# Tuning an antibody interface against Malassezia N-alpha-acetyltransferase 40

The starting design was a 221-residue antibody Fv, modelled against N-alpha-acetyltransferase 40 from Malassezia. Every structure and outcome described here was predicted by computer, and none was checked in the laboratory.

Target sequence: MRIENQKGSESIDDIAIECARASELSVFLREEIYILLERNMRAMYEQNWSWDDSVKRSELEHPSSRFLLAILPRGKDTSVRRRTRHSGSDPCLIGFIMWRFEDYDALPDDPVSRPLENTMEVAYCYEMQINAAHRGRGIGSQLLQLLEAIAWRTHMRKVVLTVFKDNLNARKFYTKCKYVMDATSPSDDPDDPYRAVIMSKSNREQPALSS

Starting design: VH: QVQLQQSDAELVKPGASVKISCKASGYRFRNNQIHWVKQKPEQGLEWIGYIILYDGETKYNEKFKGKATLTADKSSSTAYMQLNSLTSEDSAVYFCKMFPPDYWGQGTTLTVSS VL: DIVMTQSQKFMSTSLGNRVSVTCKASQNINSNLAWFQQKPGQSPKTLIYSASNRFSGVPDRFTGSGSGTDFTLTINNVQSEDLAEYFCQQSYDSPVTFGGGTKLEIK

Structure prediction before any mutation:
């Protein structure tokens, strides 16, 4: 599947979307995912929590990890001969989502919970990253919408994600995508030491914004 | 409020095994790690390893492989550390610690005595 | 393994003074450093995370500074309840390692 360029269809090289499990990733693509994740998030993790390379790499390799990849394929680019600092034929990773299907807490006061239910199945979005040069083109929202479509088709109750309190751009993005504070979220109080909130979107959820 | 409640102090004989528990409450974050830390008087703190409650993934300090086994029961939010083939060198206070953020349990004193 | 060195095992001071506890990492750890306070007979308590951020409920008189290899915990206006041992910890690379500790005594 390909994401259309929001500036029209003038480009020959369309962005392609690929779905993969962790075991299906090439060594090259797994490393490109790590580099993009590190570039975008390492400083924020270090500011709020910490960054341990081996922990992050283990998350990417976990058997339950699944990926949506936004890629520019390079095999059709006739300008490859003019590039002296690039490997030439390798795909260019534009962005990705990493998610898992997981059992998640079903709190009694959550409107999504069923009576006497202790857990519900969700799609947990562990990471969503877009290359900085390609932000503002709707790629992130299209990846997230595809994850939601996968989640609903597989009968997941929610798409759930964690976002640092100080990641204001990401919080604004998810709010525009109709994500709300999840019932399981830590407090958004600046003094709460978790440093993060949990946002979610329910299957067939009405648009809702917290004041 | 996040709380880590550890099991009571243990007095055991050399060669035995012991299982120390750490029950977590008042938190929800996907990647909460439960770390285990050994402290002997005047010898400082040694990191044993961690377990992630939600998926059971572990990481061990090489010094403690074979000595410690980390497990978790996600449904009860409880992490466990089993220590095997106990000797007097295993006598210490053992802490669990949640991350992120860093919250410490109250400690479990293990005494290994013949 | 990353070695965390606290060169002073003991420090003695008077109420109201300013003290600095130092911690040196054997390699660059960026800001992946925490400070803990442990009072006699108690579990550690988190003071500082990410080298310079105060944990919730920690008084302003505790400040953390530094990055890379050299880190400092500064205690201003030392109070009697600050009698404790202070440890640094790195979380940059496994295994997690701690400094040897610095015991603060109040004259």
């Amino acid at each position: 599947m390909r994401i259309e360029n929001q500036k029209g269809s003038e480009s020959i090289d369309d962005i392609a979307i690929e779905c993969a499990r962790a075991s299906e990733l090439s060594v090259f693509l797994r490393e490109e995912i790590y580099i993009l994740l590190e570039r975008n998030m390492r400083a924020m993790y270090e500011q709020n929590w910490s960054w341990d390379d081996s922990v992050k790499r283990s998350e990417l390799e976990h058997p339950s990890s699944r990926f949506l990849l936004a890629i520019l394929p390079r095999g059709k680019d006739t300008s490859v001969r003019r590039r002296t600092r690039h490997s030439g034929s390798d795909p260019c990773l534009i962005g990705f989502i990493m998610w898992r299907f997981e059992d998640y807490d079903a709190l009694p006061d959550d409107p999504v919970s069923r009576p006497l239910e202790n857990t519900m199945e969700v799609a947990y979005c562990y990471e969503m990253q877009i290359n900085a040069a390609h932000r503002g083109r709707g790629i992130g929202s299209q990846l997230l919408q595809l994850l939601e479509a996968i989640a609903w088709r597989t009968h997941m109750r929610k798409v759930v994600l964690t976002v640092f309190k100080d990641n204001l751009n990401a919080r604004k993005f998810y709010t525009k995508c109709k994500y709300v504070m999840d019932a399981t979220s830590p407090s958004d109080d600046p003094d709460d030491p978790y440093r993060a909130v949990i946002m979610s979107k329910s299957n067939r959820e009405q648009p809702a914004l917290s004041s | 409020q996040v709380q880590l409640q550890q099991s009571d102090a243990e007095l055991v004989k050399p060669g035995a095994s012991v299982k120390i528990s750490c029950k977590a409450s008042g938190y929800r974050f996907r990647n909460n790690q439960i770390h285990w830390v050994k402290q002997k008087p005047e010898q400082g703190l040694e990191w044993i390893g961690y377990i992630i409650l939600y998926d059971g993934e572990t990481k061990y300090n090489e010094k403690f492989k074979g000595k410690a086994t980390l497990t978790a029961d996600k449904s009860s939010s409880t992490a466990y550390m089993q220590l095997n083939s106990l000797t007097s060198e295993d006598s210490a206070v053992y802490f669990c610690k949640m991350f992120p953020p860093d919250y410490w349990g109250q400690g479990t004193t293990l005494t290994v005595s013949s | 393994d990353i070695v965390m060195t606290q060169s002073q095992k003991f420090m003695s001071t008077s109420l109201g003074n300013r003290v600095s506890v130092t911690c040196k990492a054997s390699q660059n750890i960026n800001s992946n450093l925490a400070w803990f306070q442990q009072k006699p007979g108690q579990s550690p308590k988190t003071l500082i995370y990410s080298a310079s951020n105060r944990f919730s409920g920690v008084p302003d008189r505790f400040t953390g500074s530094g990055s890379g290899t050299d880190f400092t915990l500064t205690i201003n206006n030392v109070q009697s309840e600050d009698l404790a041992e202070y440890f640094c910890q790195q979380s940059y690379d496994s295994p997690v390692t701690f400094g040897g500790g610095t015991k603060l005594e109040i004259k």

Residues are numbered sequentially along each chain, not by an antibody numbering scheme.

The light chain's CDR-L1 and CDR-L2 lay against a target helix bearing Glu46 and Gln47. The heavy chain's CDR-H3 met target loops at Trp49, Pro193 and Tyr194, while CDR-H1 reached strands carrying Glu102, Tyr104, Tyr124 and Tyr126. CDR-H2 touched the target around Val55, His62 and Arg100.

Each variant carried one mutation and was compared with the template, meaning the best design up to that point. The starting design served as the first template.

## 1. Light-chain position 55

Tryptophan in place of light-chain Phe55, in CDR-L2, was far inferior to the template by the score. Both rings rested on the target's Pro193. With tryptophan, however, light-chain Ser56 lost contact with that proline, and light-chain Ser50 lost its hydrogen bond to the backbone of target Gln47. Aromatic rings pair well with proline, but the larger indole may have nudged the loop out of position.

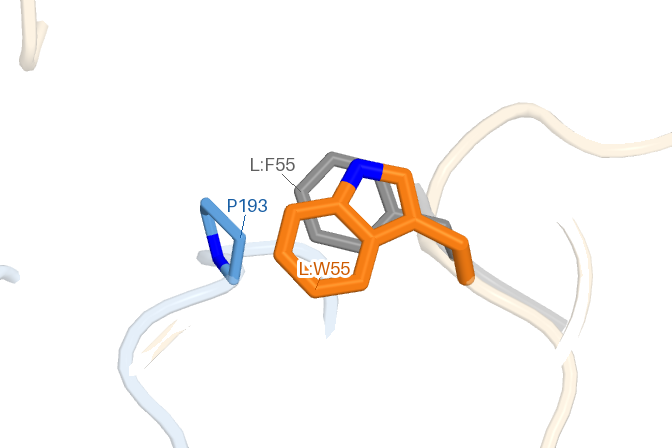
Tryptophan in place of light-chain Phe55 near target Pro193, with the old side chain in gray, the new one in orange and the target in blue. In every panel, a dashed line is a polar contact in that particular model; only those that persist from model to model count as bonds in the text.

## 2. Light-chain position 31

Asparagine in place of light-chain Ser31, in CDR-L1, left the score about level. The serine had no consistent contact with the target, whereas asparagine reached its Glu46. Heavy-chain Tyr54 also came against target Glu102. Added contact alone evidently did not guarantee a gain, and the template was kept.

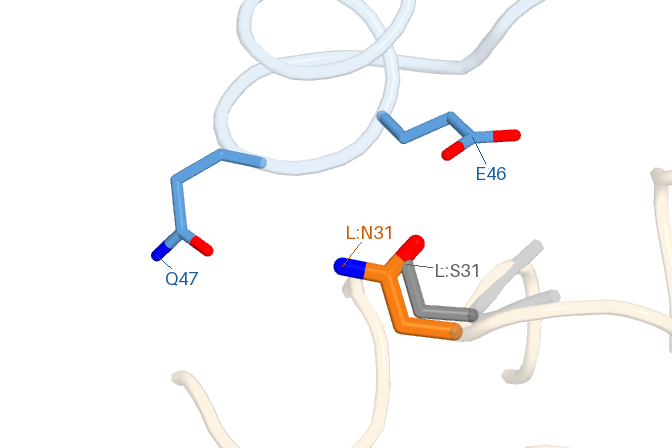
Asparagine in place of light-chain Ser31, shown with target Glu46 and Gln47.

## 3. Light-chain position 92

The variant with aspartate in place of light-chain Tyr92, in CDR-L3, scored as inferior. The tyrosine had only grazed the target's Arg42 and Trp51. Aspartate formed a salt bridge with Arg42, but also put a negative charge close to target Glu46. Light-chain Asn30 and Ser50 each lost a hydrogen bond to that helix. Repulsion and these losses probably outweighed the new ion pair, a reminder to consider every charge near a mutation.

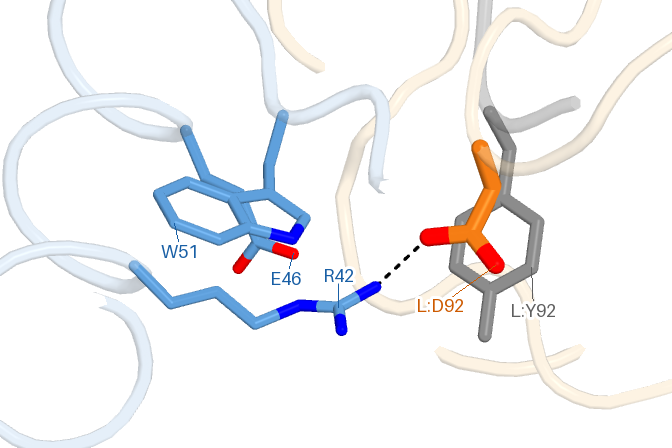
Aspartate in place of light-chain Tyr92 among target Arg42, Glu46 and Trp51.

## 4. Heavy-chain position 30

Asparagine in place of heavy-chain Arg30, in CDR-H1, also gave an inferior score. Arginine had formed a salt bridge with the target's Glu102 and lain against its Tyr104, Tyr124 and Tyr126. Asparagine kept the last two contacts and hydrogen-bonded to Tyr126, but gave up Glu102 and Tyr104. A small polar amide may have been a poor match for this aromatic surface, since it is costly to strip of water.

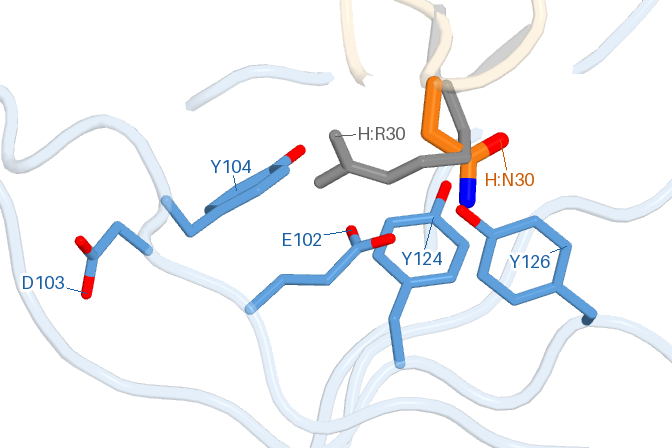
Asparagine in place of heavy-chain Arg30, with target Glu102, Tyr104, Tyr124 and Tyr126.

## 5. Heavy-chain position 100

With isoleucine in place of heavy-chain Pro100, in CDR-H3, the design was far inferior by the score. The proline had sat against the target's Trp49. The variant could not be placed on the target with confidence, so its contacts were unknown. Proline restricts the backbone, and it may have held this short loop in a shape that isoleucine could not maintain.

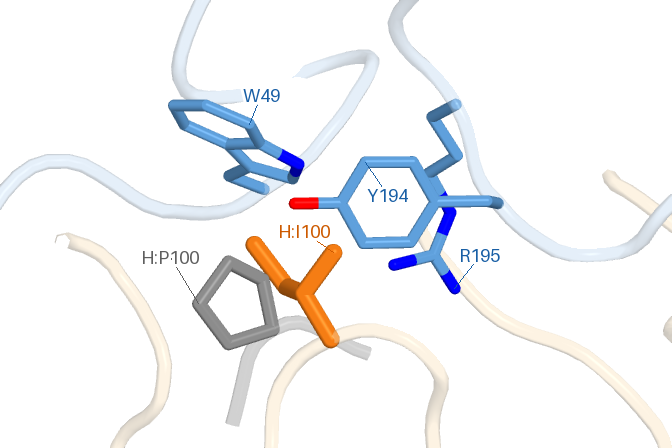
Isoleucine in place of heavy-chain Pro100, shown with target Trp49, Tyr194 and Arg195.

## 6. Light-chain position 30

Tyrosine in place of light-chain Asn30, in CDR-L1, produced a greatly inferior score. Asparagine had both touched the target's Glu46 and hydrogen-bonded to it. Tyrosine kept the contact without the bond, and farther away heavy-chain Glu57 parted from target His62. The amide seemed to offer a donor at the right distance from the carboxylate, which the much longer tyrosine did not.

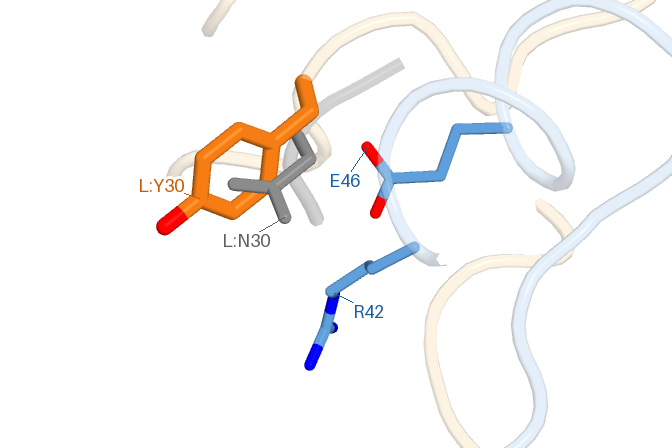
Tyrosine in place of light-chain Asn30 beside target Arg42 and Glu46.

## 7. Heavy-chain position 99

Tyrosine in place of heavy-chain Phe99, in CDR-H3, proved far inferior by the score. Phenylalanine had nestled against the target's Trp49 and Ser50. Tyrosine stayed on Trp49 and made hydrogen bonds to the side chain and backbone of target Ser50. Meanwhile, light-chain Asn32 and Ser50 lost close contact with target Glu46 and Gln47, respectively. Accommodating the hydroxyl may have disturbed the light chain's fit, at a cost the new bonds did not repay.

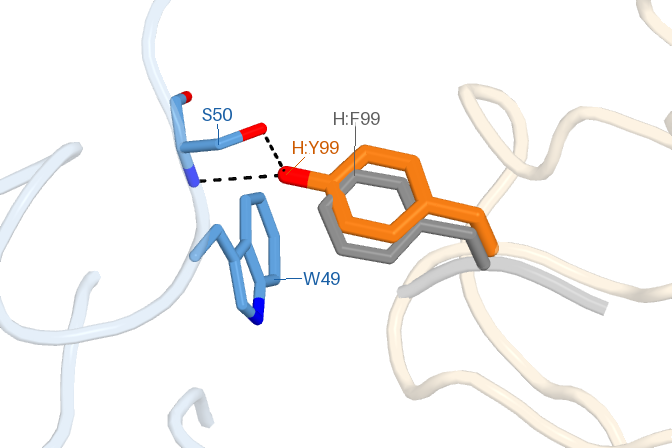
Tyrosine in place of heavy-chain Phe99 next to target Trp49 and Ser50.

## 8. Light-chain position 32

The score was far inferior with arginine in place of light-chain Asn32, in CDR-L1. The asparagine had lain against the target's Glu46 and hydrogen-bonded to it. A positive charge might seem a natural partner for glutamate, yet the variant yielded no reliable model of the complex. One possibility was that arginine was too long for the space.

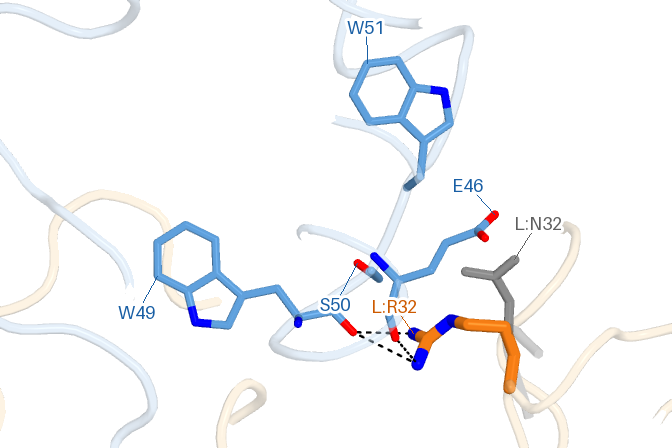
Arginine in place of light-chain Asn32, with target Glu46, Trp49, Ser50 and Trp51.

## 9. Heavy-chain position 50

Threonine in place of heavy-chain Tyr50, in CDR-H2, scored much like the template, which was retained. The tyrosine had leaned on the target's Val55, while threonine made no lasting contact. Heavy-chain Tyr54 gained contacts with target Glu102 and Asp103, and CDR-H1 lost several of its own. Either the Val55 contact mattered little or these shifts offset its loss.

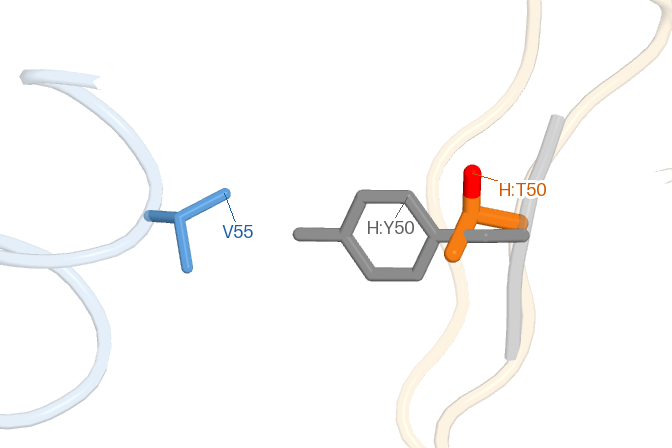
Threonine in place of heavy-chain Tyr50 near target Val55.

## 10. Heavy-chain position 30

Valine in place of heavy-chain Arg30 was superior by the score, and this variant became the template. Valine kept the contacts with the target's Tyr124 and Tyr126, while giving up Tyr104 and the salt bridge to Glu102. Heavy-chain Lys74, in the framework, paired with Glu102 instead.

Asparagine had lost the same two contacts and fared worse, so their loss alone did not decide the outcome. A compact nonpolar side chain probably suited the tyrosine rings better than an amide, and the lysine may have compensated for the missing charge.

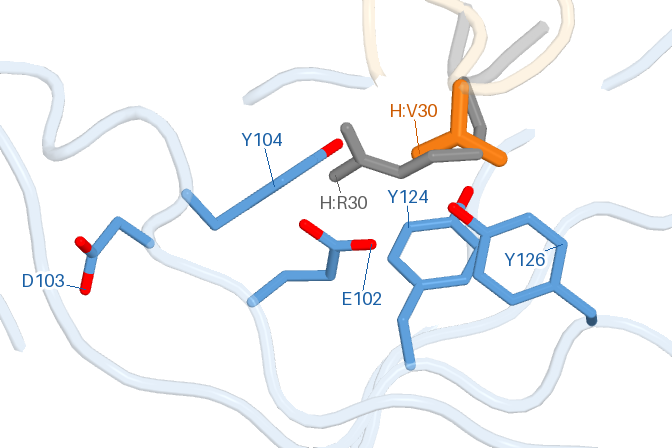
Valine in place of heavy-chain Arg30, with target Glu102, Tyr104, Tyr124 and Tyr126.

## 11. Light-chain position 50

Lysine in place of light-chain Ser50, in CDR-L2, was inferior by the score to the Val30 template. Serine had fitted against the target's Gln47 and hydrogen-bonded to the backbone there and at Glu46. Lysine bonded to the backbone of target Glu46 and Trp49 instead, while light-chain Asn30 and Asn32 both lost their bonds to Glu46. The long side chain apparently upset this network, despite a new salt bridge between heavy-chain Lys59 and target Asp52.

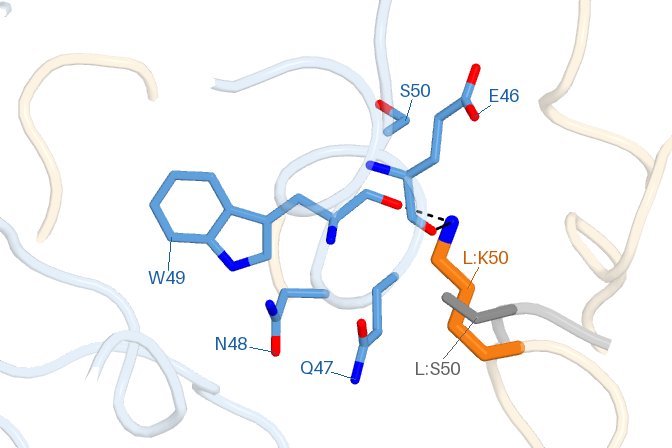
Lysine in place of light-chain Ser50, alongside the target's stretch from Glu46 to Ser50.

## 12. Heavy-chain position 103

An inferior score followed from threonine in place of heavy-chain Tyr103, at the end of CDR-H3. In this template the tyrosine only brushed the target's Pro193, and threonine had no regular target contact. So small a change in contacts did not readily explain the result, though the ring may have helped support its own loop.

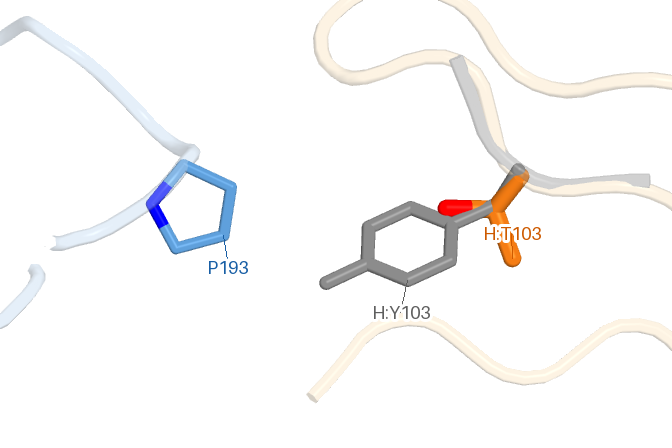
Threonine in place of heavy-chain Tyr103 near target Pro193.

## 13. Light-chain position 30

Threonine in place of light-chain Asn30 came out inferior by the score. The contact and hydrogen bond with the target's Glu46 both disappeared, as did those from light-chain Asn32. New contacts by heavy-chain Arg28 and Lys59 did not make up the difference. Threonine and tyrosine had both forfeited the bond to Glu46, suggesting that asparagine's reach and geometry mattered here.

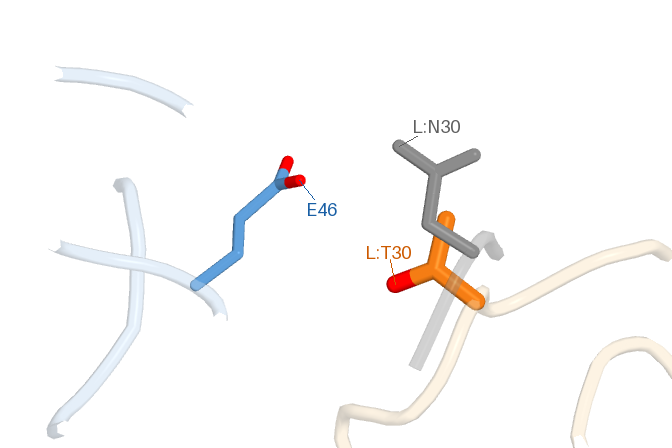
Threonine in place of light-chain Asn30 near target Glu46.

## 14. Light-chain position 31

Isoleucine in place of light-chain Ser31 earned a superior score and was carried forward with heavy-chain Val30 as the new template. Serine had scarcely reached the target's Glu46, whereas isoleucine settled against it. Asparagine had also reached Glu46, on the earlier template, without benefit, so nonpolar contact with the glutamate's carbon chain may have been what helped.

The heavy chain shifted too. Its Tyr27 bonded to target Asp192, and its Asn31 and Pro100 engaged target Tyr194, while its Val2 and Phe29 lost contacts. The gain may therefore not have been wholly local.

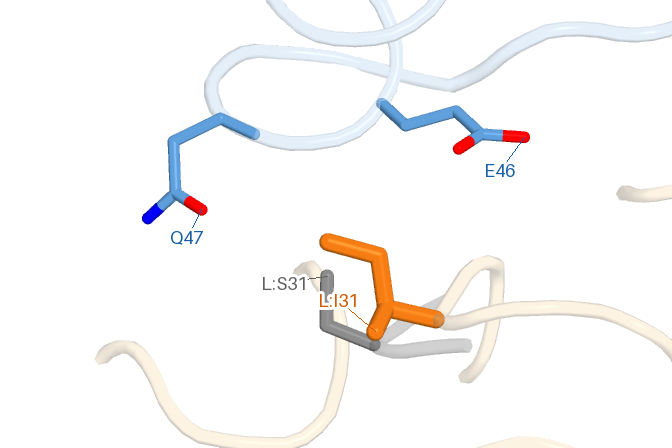
Isoleucine in place of light-chain Ser31, shown with target Glu46 and Gln47.

## 15. Heavy-chain position 27

Histidine in place of heavy-chain Tyr27, in CDR-H1, was roughly equivalent by the score and was not adopted. Tyrosine had touched the target's Pro186 and hydrogen-bonded to its Asp192. Histidine kept Pro186, added Tyr194 and bonded to the backbone of Thr184 instead. This target loop seemed to accept either polar ring, trading one hydrogen bond for another.

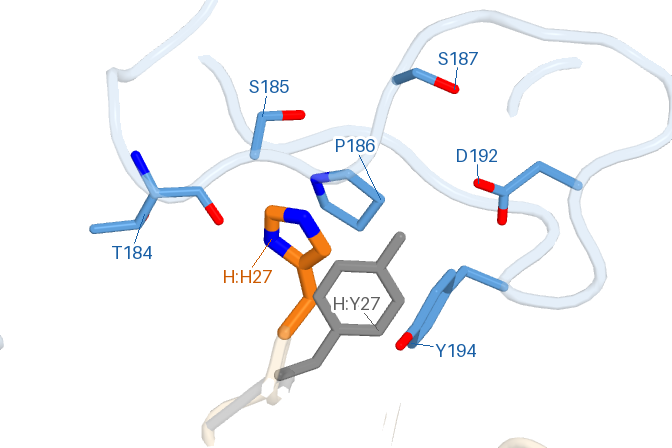
Histidine in place of heavy-chain Tyr27, with target Thr184, Pro186, Asp192 and Tyr194.

## 16. Heavy-chain position 57

Aspartate in place of heavy-chain Glu57, in CDR-H2, made no clear difference to the score, so the template stood. The shorter acid still touched the target's His62 but no longer hydrogen-bonded to it. Light-chain Ser94 gained a bond to target Ser54, while a few heavy-chain contacts lapsed. The bond to His62 appeared dispensable.

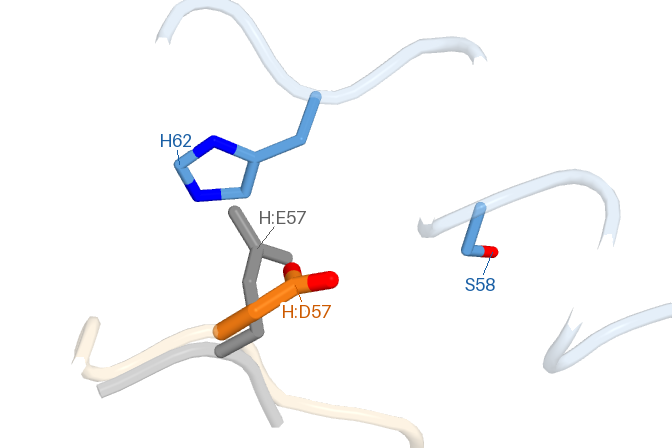
Aspartate in place of heavy-chain Glu57 beside target Ser58 and His62.

## 17. Light-chain position 49

Phenylalanine in place of light-chain Tyr49, a framework residue, scored on a par with the template and was not kept. Tyrosine had contacted the target's Asn48 and Arg195, and phenylalanine retained only Arg195. Contacts around CDR-H1 were also reshuffled. The ring against the arginine probably supplied most of this position's value, with little owed to the hydroxyl.

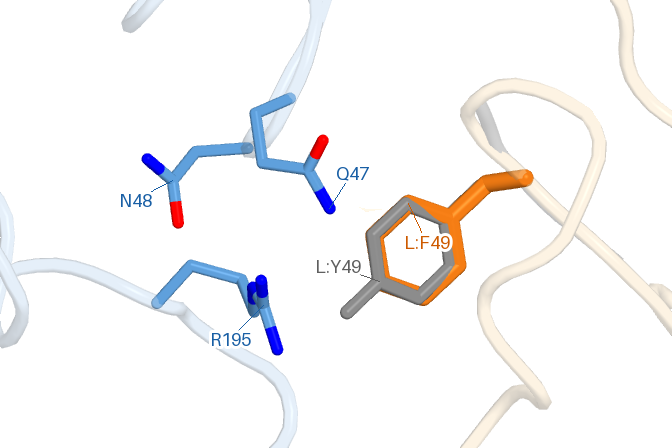
Phenylalanine in place of light-chain Tyr49, with target Gln47, Asn48 and Arg195.

## The final design

The best design was variant 14, with valine in place of heavy-chain Arg30 and isoleucine in place of light-chain Ser31. It was far superior to the starting design by the score, and its interface was predicted with confidence.

Final design: VH: QVQLQQSDAELVKPGASVKISCKASGYRFVNNQIHWVKQKPEQGLEWIGYIILYDGETKYNEKFKGKATLTADKSSSTAYMQLNSLTSEDSAVYFCKMFPPDYWGQGTTLTVSS VL: DIVMTQSQKFMSTSLGNRVSVTCKASQNININLAWFQQKPGQSPKTLIYSASNRFSGVPDRFTGSGSGTDFTLTINNVQSEDLAEYFCQQSYDSPVTFGGGTKLEIK

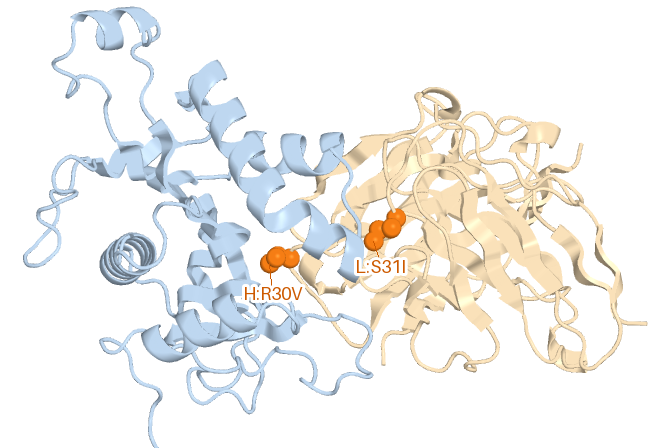
The final complex, with the target in pale blue, the antibody in pale orange and the side chains at heavy-chain 30 and light-chain 31 as orange spheres.

## What the predictions favored for this target

At the helix bearing the target's Glu46 and Gln47, the predictions favored short hydrogen-bonding side chains: light-chain Asn30, Asn32 and Ser50, with nonpolar Ile31 alongside. Long positive residues at light-chain 32 or 50 fared poorly despite the nearby acid, as did an added negative charge at light-chain 92.

Around the target's Trp49, Pro193 and Tyr194, they favored keeping the existing rings: heavy-chain Phe99, Pro100 and Tyr103, and light-chain Phe55. Even modest enlargement of either phenylalanine was heavily penalized. Against the target's Tyr124 and Tyr126, a small hydrophobic residue at heavy-chain 30 was preferred to arginine or asparagine. Heavy-chain 27, 50 and 57 and light-chain 49 each tolerated the one substitution tried.

Overall, the predictions favored compact nonpolar contacts that left the Glu46 network intact. The mutations to avoid were those that gained a hydrogen bond or salt bridge at the expense of that network.